# A nanobody against a Microvirga antibiotic biosynthesis monooxygenase

The binder covered a surface of the Microvirga antibiotic biosynthesis monooxygenase made up of a helical face, the loop that follows it and an adjoining β-strand. Nonpolar side chains lay among charged ones across this surface. All structures and effects on binding described here were computed, and none was measured.

Target sequence: MYVVIRKFSNMRSVPEAARRAESGIGQILRQSPGFQSYHVFDCGNGAGGSITLFDSREAALAANEKALAWVRASLADLIQGEPEITAGEVLAAVKP

Starting nanobody: QVQLQESGGGLVQAGGSLRLSCAASGNTFGFPSMGWYRQAPGKERELVAGINFLGRTNYADSVKGRFTISRDNAKNTVYLQMNSLKPEDTAVYYCAVRIRGYLTGGRPYIYWGQGTQVTVSS

Co-folded model of the target and the binder:
Amino acid sequence: MYVVIRKFSNMRSVPEAARRAESGIGQILRQSPGFQSYHVFDCGNGAGGSITLFDSREAALAANEKALAWVRASLADLIQGEPEITAGEVLAAVKP
Amino acid sequence: QVQLQESGGGLVQAGGSLRLSCAASGNTFGFPSMGWYRQAPGKERELVAGINFLGRTNYADSVKGRFTISRDNAKNTVYLQMNSLKPEDTAVYYCAVRIRGYLTGGRPYIYWGQGTQVTVSS
């Protein structure tokens, strides 16, 4: 299982980005092979991002390509530049 | 891994034009930042042009007004249009991709192409 985190700083509106992402890329990712979860988070002060969790590294990285293409097309007015990307293998997972 | 393949170099007379291409393959992470660097014999490698994730560009002062960087995200390709070439532009030109953040295996990384020779004769 593999996680990818995309962090943006200096966003114009994290709440608006989250609304667009939920109805847009979130629905696309839900239909993608190996999908586990998608979360958009707000750090305050114009910082925020998203987390994807997929069954495999290959699936997670393919989803990241889709996510960044969507961000470029749909959030260009809300972001100032490239995200920071953190990615890695999930070694432990605990769920309710 | 990202693999970069440059093309379009060669010999051209001063005042001429060349267009360099760099096709990227492998795991691109959406190509956050891309650029062209050059290295002339006996000199250090220098940034020529960069283009960020949103398409915002920057240029070395020596090439402003003459060179244009662009990207085609559908083809995973970055281009450098070089007009009004001068003998001083003679160098090996390298495509580069920079990824920020923490990837599997560690730190922010720059991927380099093999380079393509540009020679401008007077």
């Amino acid at each position: 299982m593999y996680v990818v985190i995309r962090k943006f700083s200096n966003m114009r509106s994290v709440p608006e980005a989250a609304r667009r992402a939920e109805s847009g890329i979130g629905q696309i990712l839900r239909q993608s092979p190996g999908f586990q979860s998608y979360h958009v988070f707000d750090c305050g002060n114009g910082a925020g991002g998203s987390i994807t969790l997929f069954d495999s590294r290959e699936a997670a990285l393919a989803a990241n390509e889709k996510a960044l293409a969507w961000v470029r097309a749909s959030l260009a007015d809300l972001i100032q530049g490239e995200p920071e990307i953190t990615a890695g293998e999930v070694l432990a997972a605990v769920k309710p | 891994q990202v693999q970069l393949q440059e093309s379009g170099g060669g010999l051209v007379q001063a005042g001429g034009s060349l267009r360099l291409s760099c096709a990227a393959s492998g795991n691109t992470f959406g190509f956050p930042s891309m650029g062209w660097y050059r290295q002339a014999p006996g000199k250090e490698r220098e940034l020529v042009a960069g283009i960020n994730f949103l398409g915002r560009t920057n240029y070395a002062d020596s090439v402003k007004g003459r060179f244009t960087i662009s990207r085609d995200n559908a083809k995973n390709t970055v281009y450098l249009q070089m007009n009004s070439l001068k003998p001083e532009d003679t160098a090996v030109y390298y495509c580069a991709v920079r990824i920020r953040g923490y990837l599997t295996g560690g730190r922010p990384y720059i991927y380099w192409g093999q380079g393509t020779q540009v020679t401008v004769s007077s």

Residues were numbered sequentially along each chain, without an antibody numbering scheme. At the start, the binder's CDR1 lay against the helical face, CDR2 reached across helix and loop, and CDR3 ran along the strand. Each variant was built on the running best and compared with it.

## The three CDRs and their target contacts

For the binder carrying P32G/L103A/Y109K, the predicted association was favored over the starting design, and this variant became the running best. Binder Pro32 had packed against target Glu82, which Gly32 only grazed. Ala103 lost the leucine's faint contact with the strand, and position 109 held no steady contact before or after. Binder Phe29 gained packing on target Tyr2, Val4 and Ala60, while Thr28 and Gly30 lost their hydrogen bonds. A more flexible CDR1 may have let Phe29 settle deeper, but the mutations were not separated here.

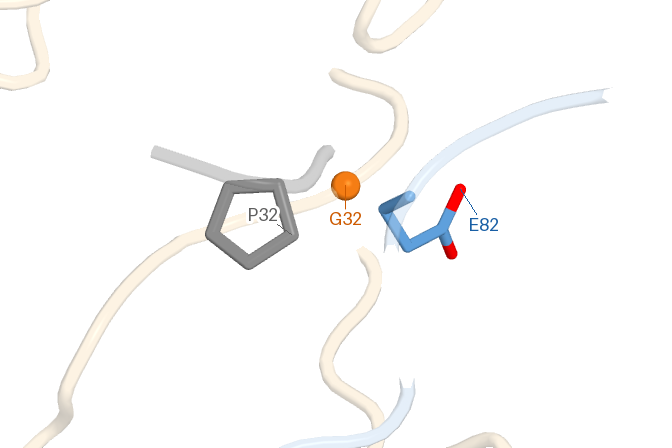
P32G beside target Glu82, with the old side chain in gray, the new one in orange and target residues in blue. The close-ups each come from a single predicted structure, whose polar contacts are dashed; the text goes by what most predictions agree on, which may be fewer bonds.

With F53L/R56L/R98Q in place, the target was predicted to be engaged far worse than by the running best, and no reliable complex was obtained. Binder Phe53 had packed against target Leu68, Val71, Arg72, Gly81, Glu82 and Pro83, with a backbone hydrogen bond to Arg72. Both replaced arginines had been marginal contacts, so the likeliest cause was that leucine could not cover this broad patch as the ring had.

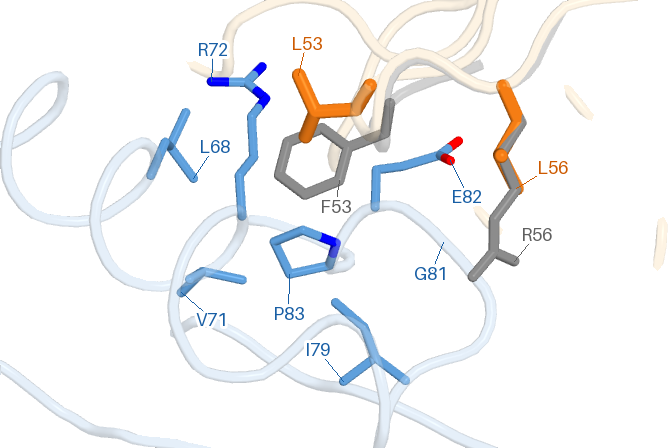
F53L/R56L laid onto the earlier design's pose, near target Leu68, Val71, Arg72 and Pro83.

The binder bearing F29N/G101Y/Y102K was expected to stick worse than the running best, and its pose shifted. Binder Phe29 had occupied a largely nonpolar site including target Tyr2, Val4, Leu61, Ile85 and Ala87, whereas the small, polar Asn29 merely brushed Glu65. Tyr101 packed on target Ile85, and Lys102 kept the backbone hydrogen bond to it while packing on Glu84 and Thr86. These gains apparently did not offset the vacated site.

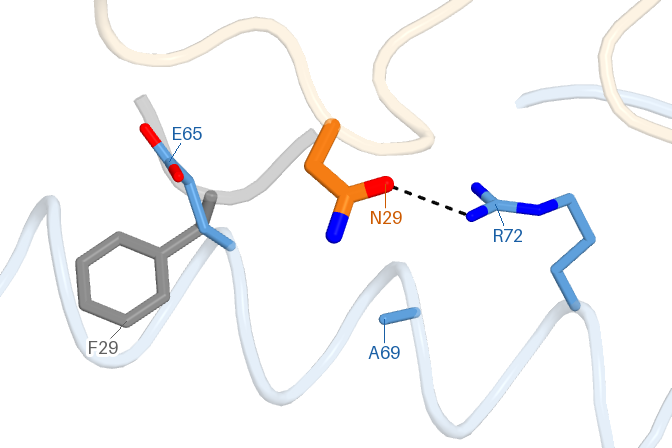
F29N with the old binder laid onto the new pose, near target Glu65, Ala69 and Arg72.

## The helix–loop junction

For S33G/F53Y/Y102E, the computed association was strongly disfavored relative to the running best, with no dependable pose. Binder Ser33 had only skimmed target Glu82. Tyr53 added a hydroxyl to a closely packed ring, and Glu102 put a negative charge beside a strand bearing target Glu84. Either could have been costly.

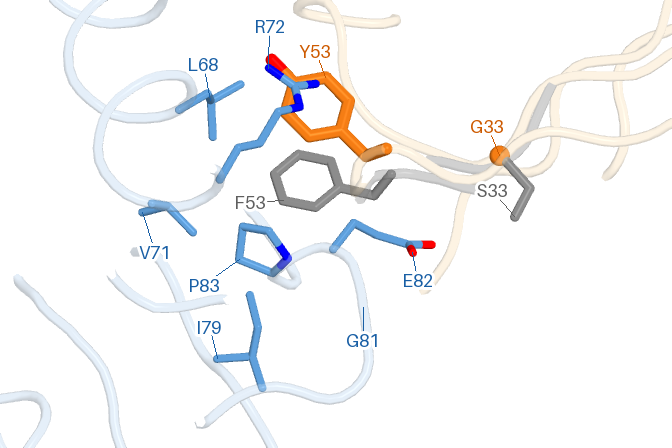
F53Y/S33G laid onto the earlier design's pose, near target Leu68, Arg72, Glu82 and Pro83.

With F53L/G101S/K109Y, modelled engagement was far worse than for the running best, and the binder could not be placed with confidence. Binder Gly101 had made little contact, and Lys109 no steady contact. The recurrence of this result with Leu53, among different companion mutations, pointed again to the missing ring.

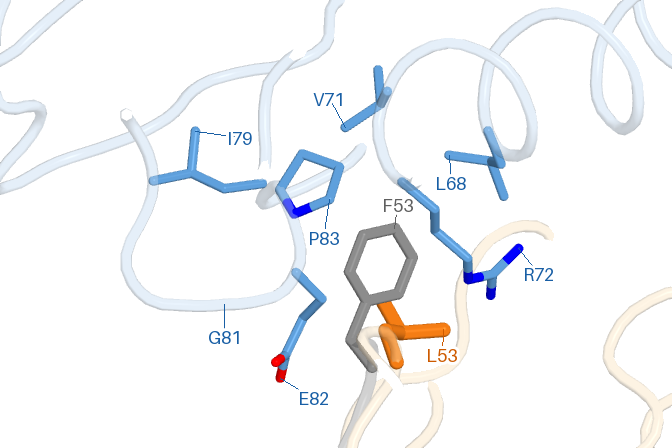
F53L laid onto the earlier design's pose, near target Leu68, Val71, Arg72 and Pro83.

The binder bearing F31W/F53D/L54M was predicted to stick far worse than the running best and had no trustworthy pose. Asp53 brought a carboxylate to a partly nonpolar patch next to target Glu82, a probable mismatch. The variant also replaced binder Leu54, which had packed on target Ala76 and Ile79, and enlarged Phe31, which had grazed Arg72.

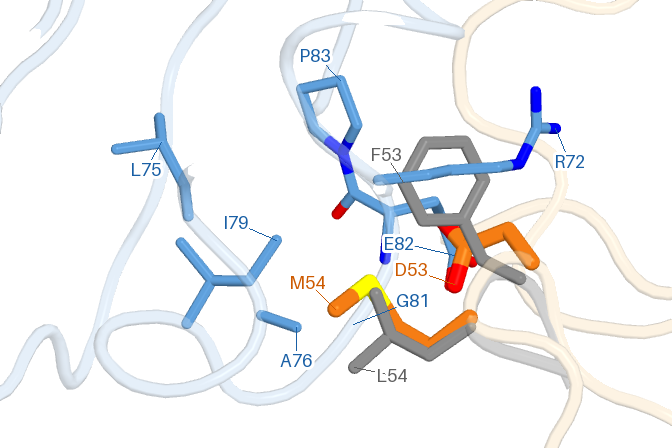
F53D/L54M laid onto the earlier design's pose, near target Arg72, Ala76, Ile79 and Glu82.

## The strand edge and the helical face

For the binder carrying G101I, the predicted association was favored over the running best, and the mutation was carried forward. Like the glycine, Ile101 touched target Ile85 only lightly, but its neighbors gained contacts. Binder Arg100 formed a hydrogen bond to the backbone of target Glu82, and Tyr102 added packing on Glu84 and a backbone hydrogen bond with Ala87, although Phe29 left Ala60. Because β-branched residues prefer an extended backbone, isoleucine may have steadied the pairing of CDR3 with the target strand.

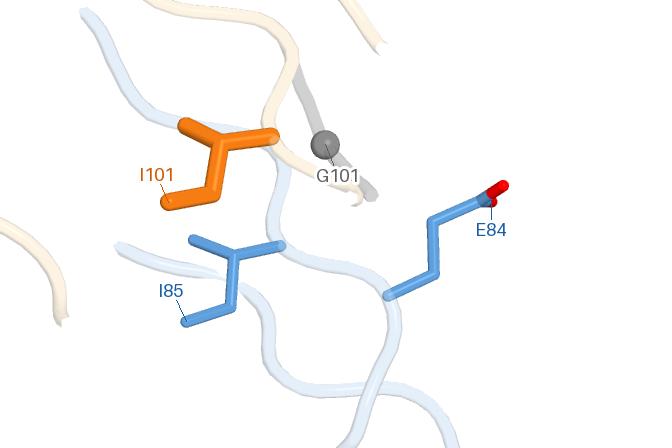
G101I beside target Glu84 and Ile85.

With T28M/N52S/R56Y in place, the target was predicted to be engaged far worse than by the running best. Met28 still packed on target Leu61 but lacked the threonine's hydrogen bond to Arg57. Tyr56 lost the arginine's hydrogen bond to the backbone of target Ala76, and Ser52 lost a faint contact with Gln80. Binder Phe29 also stopped packing on Tyr2 and Asn64, so the loss of peripheral polar contacts may have loosened the center.

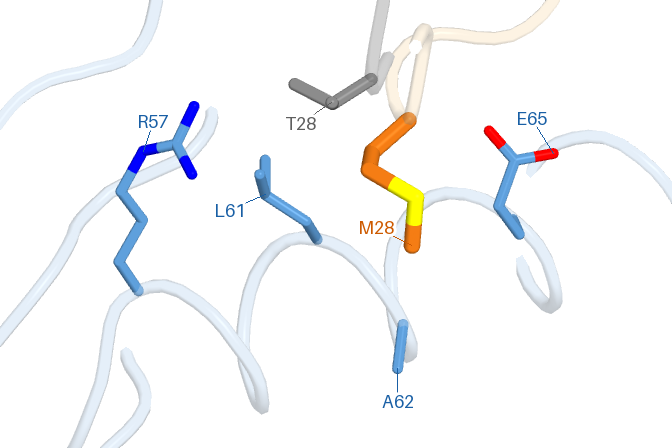
T28M near target Arg57, Leu61, Ala62 and Glu65.

The binder bearing F29Y/G32E/S33Q was expected to stick far worse than the running best, and no convincing complex emerged. Tyr29 introduced a hydroxyl into the largely nonpolar site that Phe29 had filled. Binder positions 32 and 33 had just reached target Glu82, so longer side chains could have crowded it, with Glu32 adding charge repulsion.

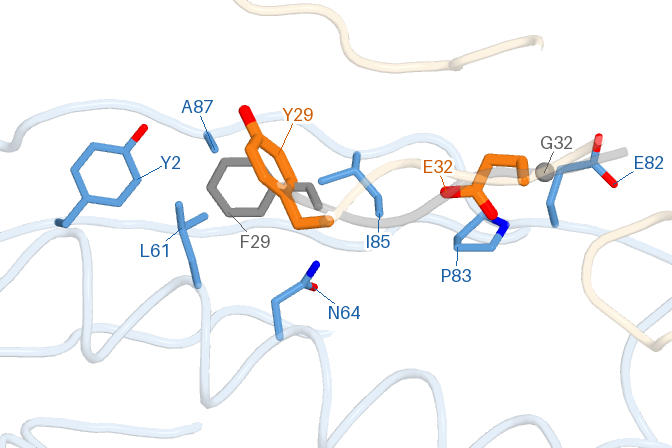
F29Y/G32E near target Tyr2, Leu61, Asn64, Glu82 and Ile85.

For T28A/F53Y/Y102V, the computed association was strongly disfavored relative to the running best, and the pose was uncertain. Ala28 could not supply the threonine's hydrogen bond to target Arg57, and Val102 removed a ring that had packed on Glu84 and Thr86. Tyr53 again accompanied a large loss, which suggested, without establishing it, that the hydroxyl fitted poorly.

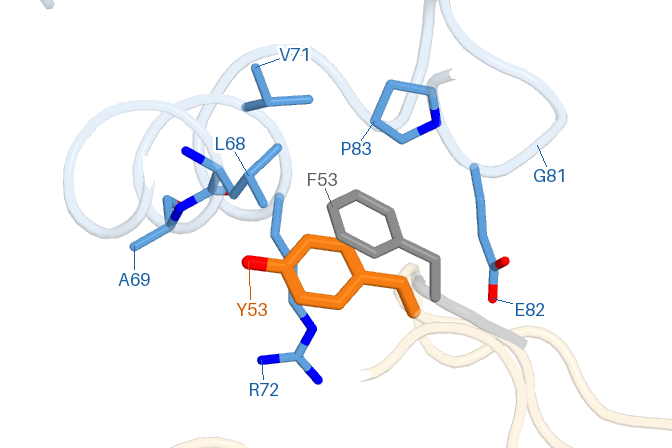
F53Y near target Leu68, Val71, Arg72 and Pro83.

With F29N/L54I/R100I, modelled engagement was far worse than for the running best. Asn29 hydrogen-bonded to the backbone of target Leu61 and packed on Glu65, but abandoned the nonpolar site. Ile54 retained target Ile79 and lost Ala76. Ile100 packed on target Glu82, Pro83 and Ile85 without the arginine's hydrogen bonds, and binder Tyr102 lost its backbone bond to Ala87. New contacts elsewhere apparently could not compensate for the empty site and weaker strand pairing.

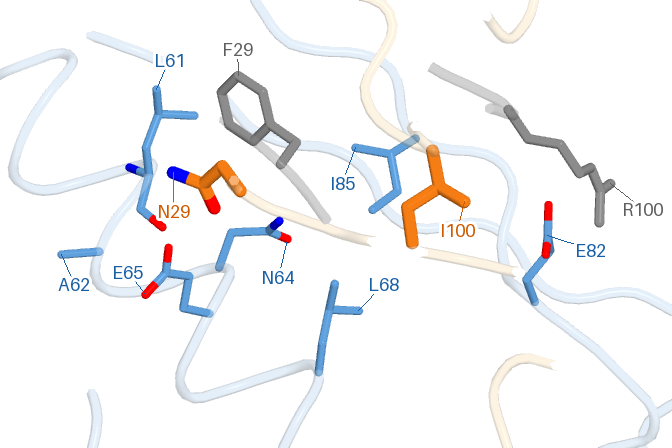
F29N/R100I near target Leu61, Asn64, Glu65, Glu82 and Ile85.

## CDR1 and the neighboring loops

The binder bearing N27R/F31M/S33A was predicted to stick better than the running best and replaced it. Binder Asn27 had made no steady contact, whereas Arg27 packed against target Arg57. Arginines can stack despite their like charges, which may have happened here. Met31 and Ala33 stayed in slight contact with target Arg72 and Glu82, respectively, and Phe29 lost packing on Asn64. The contacts did not clearly explain the gain.

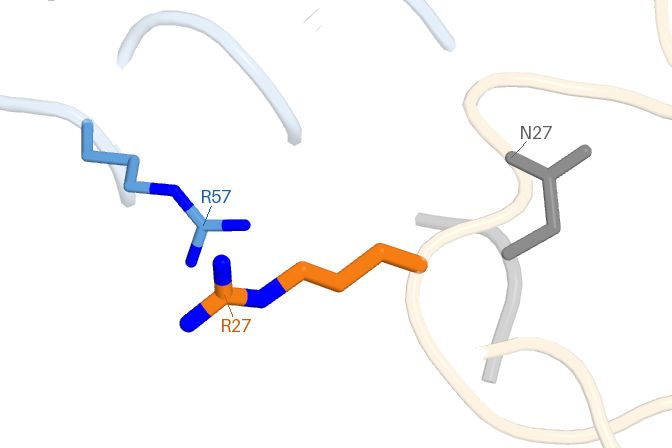
N27R beside target Arg57.

For the binder carrying G32P, the predicted association was strongly disfavored relative to the running best. The restored proline made no steady target contact. Binder Arg27 lost its packing on target Arg57, and Phe29 and Arg100 lost hydrogen bonds to Asn64 and Glu82, respectively, despite new contacts at Gly30 and Phe53. Proline's restricted backbone probably reshaped CDR1, which supported a role for Gly32 in the earlier gain.

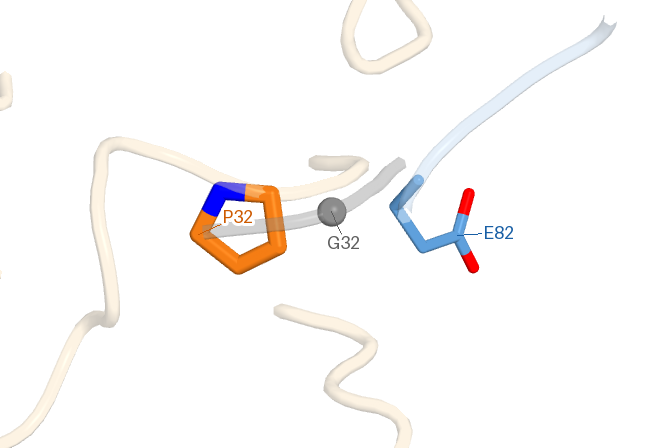
G32P beside target Glu82.

With R98K/R100N/Y102I in place, computed engagement was worse than for the running best. Lys98 preserved the salt bridge that Arg98 had by then formed with target Glu82. Asn100 and Ile102, however, only brushed the target, losing their predecessors' packing and backbone hydrogen bonds to Ile85 and Ala87. The larger side chains had probably helped hold CDR3 against the strand.

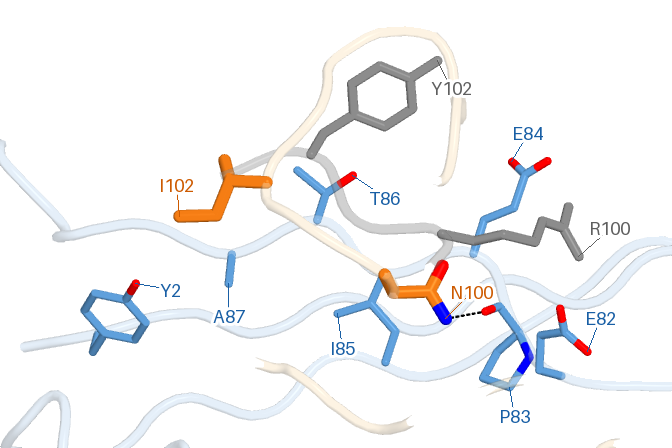
R100N/Y102I along target Glu82, Glu84, Ile85, Thr86 and Ala87.

The binder bearing F53N was expected to stick far worse than the running best, and no reliable pose was found. This single mutation isolated binder Phe53, which had packed on target Leu68, Arg72, Ile79 and Gly81 through Pro83. A small amide presumably offered too little nonpolar surface for that patch.

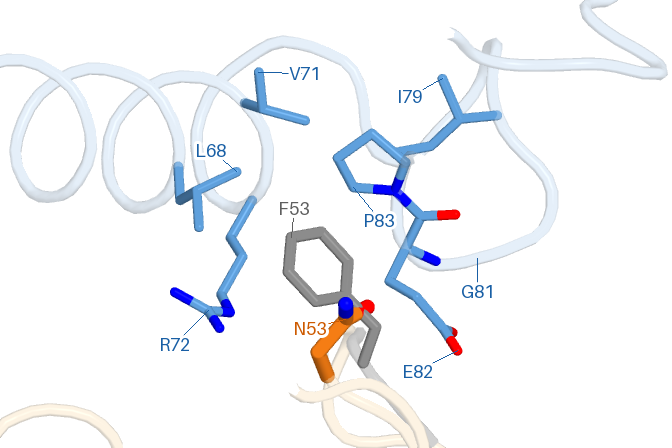
F53N laid onto the earlier design's pose, near target Leu68, Arg72, Ile79 and Pro83.

For G30S, the modelled association was strongly disfavored relative to the running best, and the pose moved. Binder Gly30 had grazed target Leu68, and Ser30 grazed both Leu68 and Glu65. Binder Arg27 left target Arg57 and Phe29 left Leu61, while Tyr102 came to contact Leu61 and Asn64. Position 30 may have required a backbone conformation, or a close approach to the helix, available only to glycine.

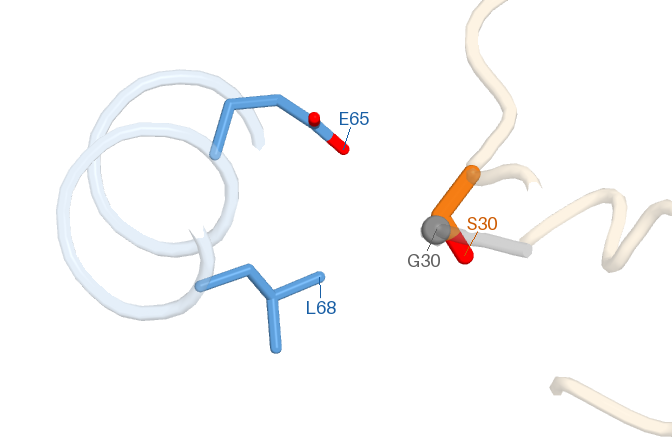
G30S beside target Glu65 and Leu68.

With F29I/R56H/R100Y, the target was predicted to be engaged far worse than by the running best, and no pose could be trusted. Ile29 kept nonpolar character but lacked the ring that had reached target Tyr2, Leu61 and Ala87. Tyr100 removed a positive charge beside target Glu82 and Glu84. Binder Arg56 had been marginal, making the other two mutations the likelier causes.

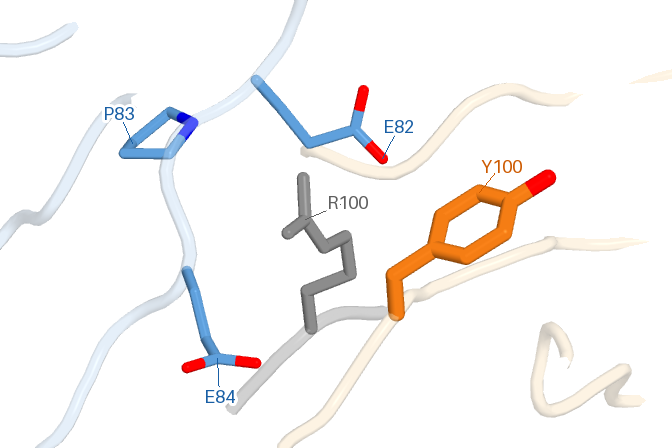
R100Y laid onto the earlier design's pose, near target Glu82, Pro83 and Glu84.

## The interface as a whole

The best design overall combined N27R/F31M/P32G/S33A/G101I/L103A/Y109K. It was predicted to bind far better than the start, with a confidently modelled interface.

Final nanobody: QVQLQESGGGLVQAGGSLRLSCAASGRTFGMGAMGWYRQAPGKERELVAGINFLGRTNYADSVKGRFTISRDNAKNTVYLQMNSLKPEDTAVYYCAVRIRIYATGGRPKIYWGQGTQVTVSS

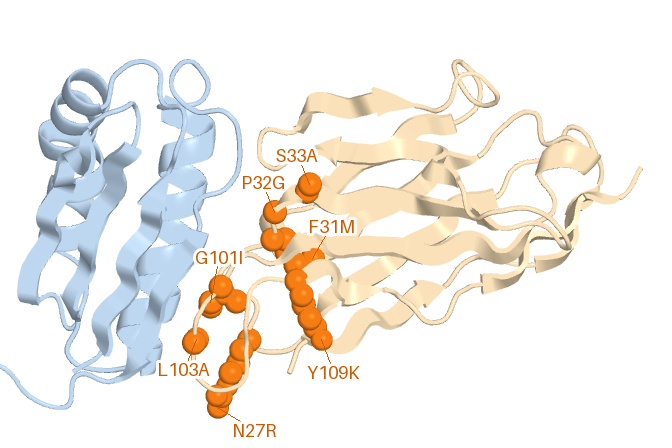
The final complex, with the target in pale blue, the binder in pale orange and side chains that differ from the start as orange spheres.

The predictions favored two phenylalanines on the binder: Phe29 against target Tyr2, Leu61 and Ala87, and Phe53 between the helix and loop, with Leu54 alongside on Ala76 and Ile79. Every variant replacing either ring fared worse, even with tyrosine, although only F53N was tested alone.

Along target Glu82 to Ala87, the predictions favored backbone pairing through binder Arg100 and Tyr102, a β-branched isoleucine between them, and positive side chains at 98 and 100 facing the glutamates. In CDR1 they favored glycine at 30 and 32, and accommodated Arg27 beside target Arg57. The changes to avoid were serine at 30, proline at 32 and a small polar residue at 53. Less certainly, the predictions also argued against acidic residues near target Glu82 and Glu84 and against removing the hydrogen-bonding side chains at binder positions 28 and 56.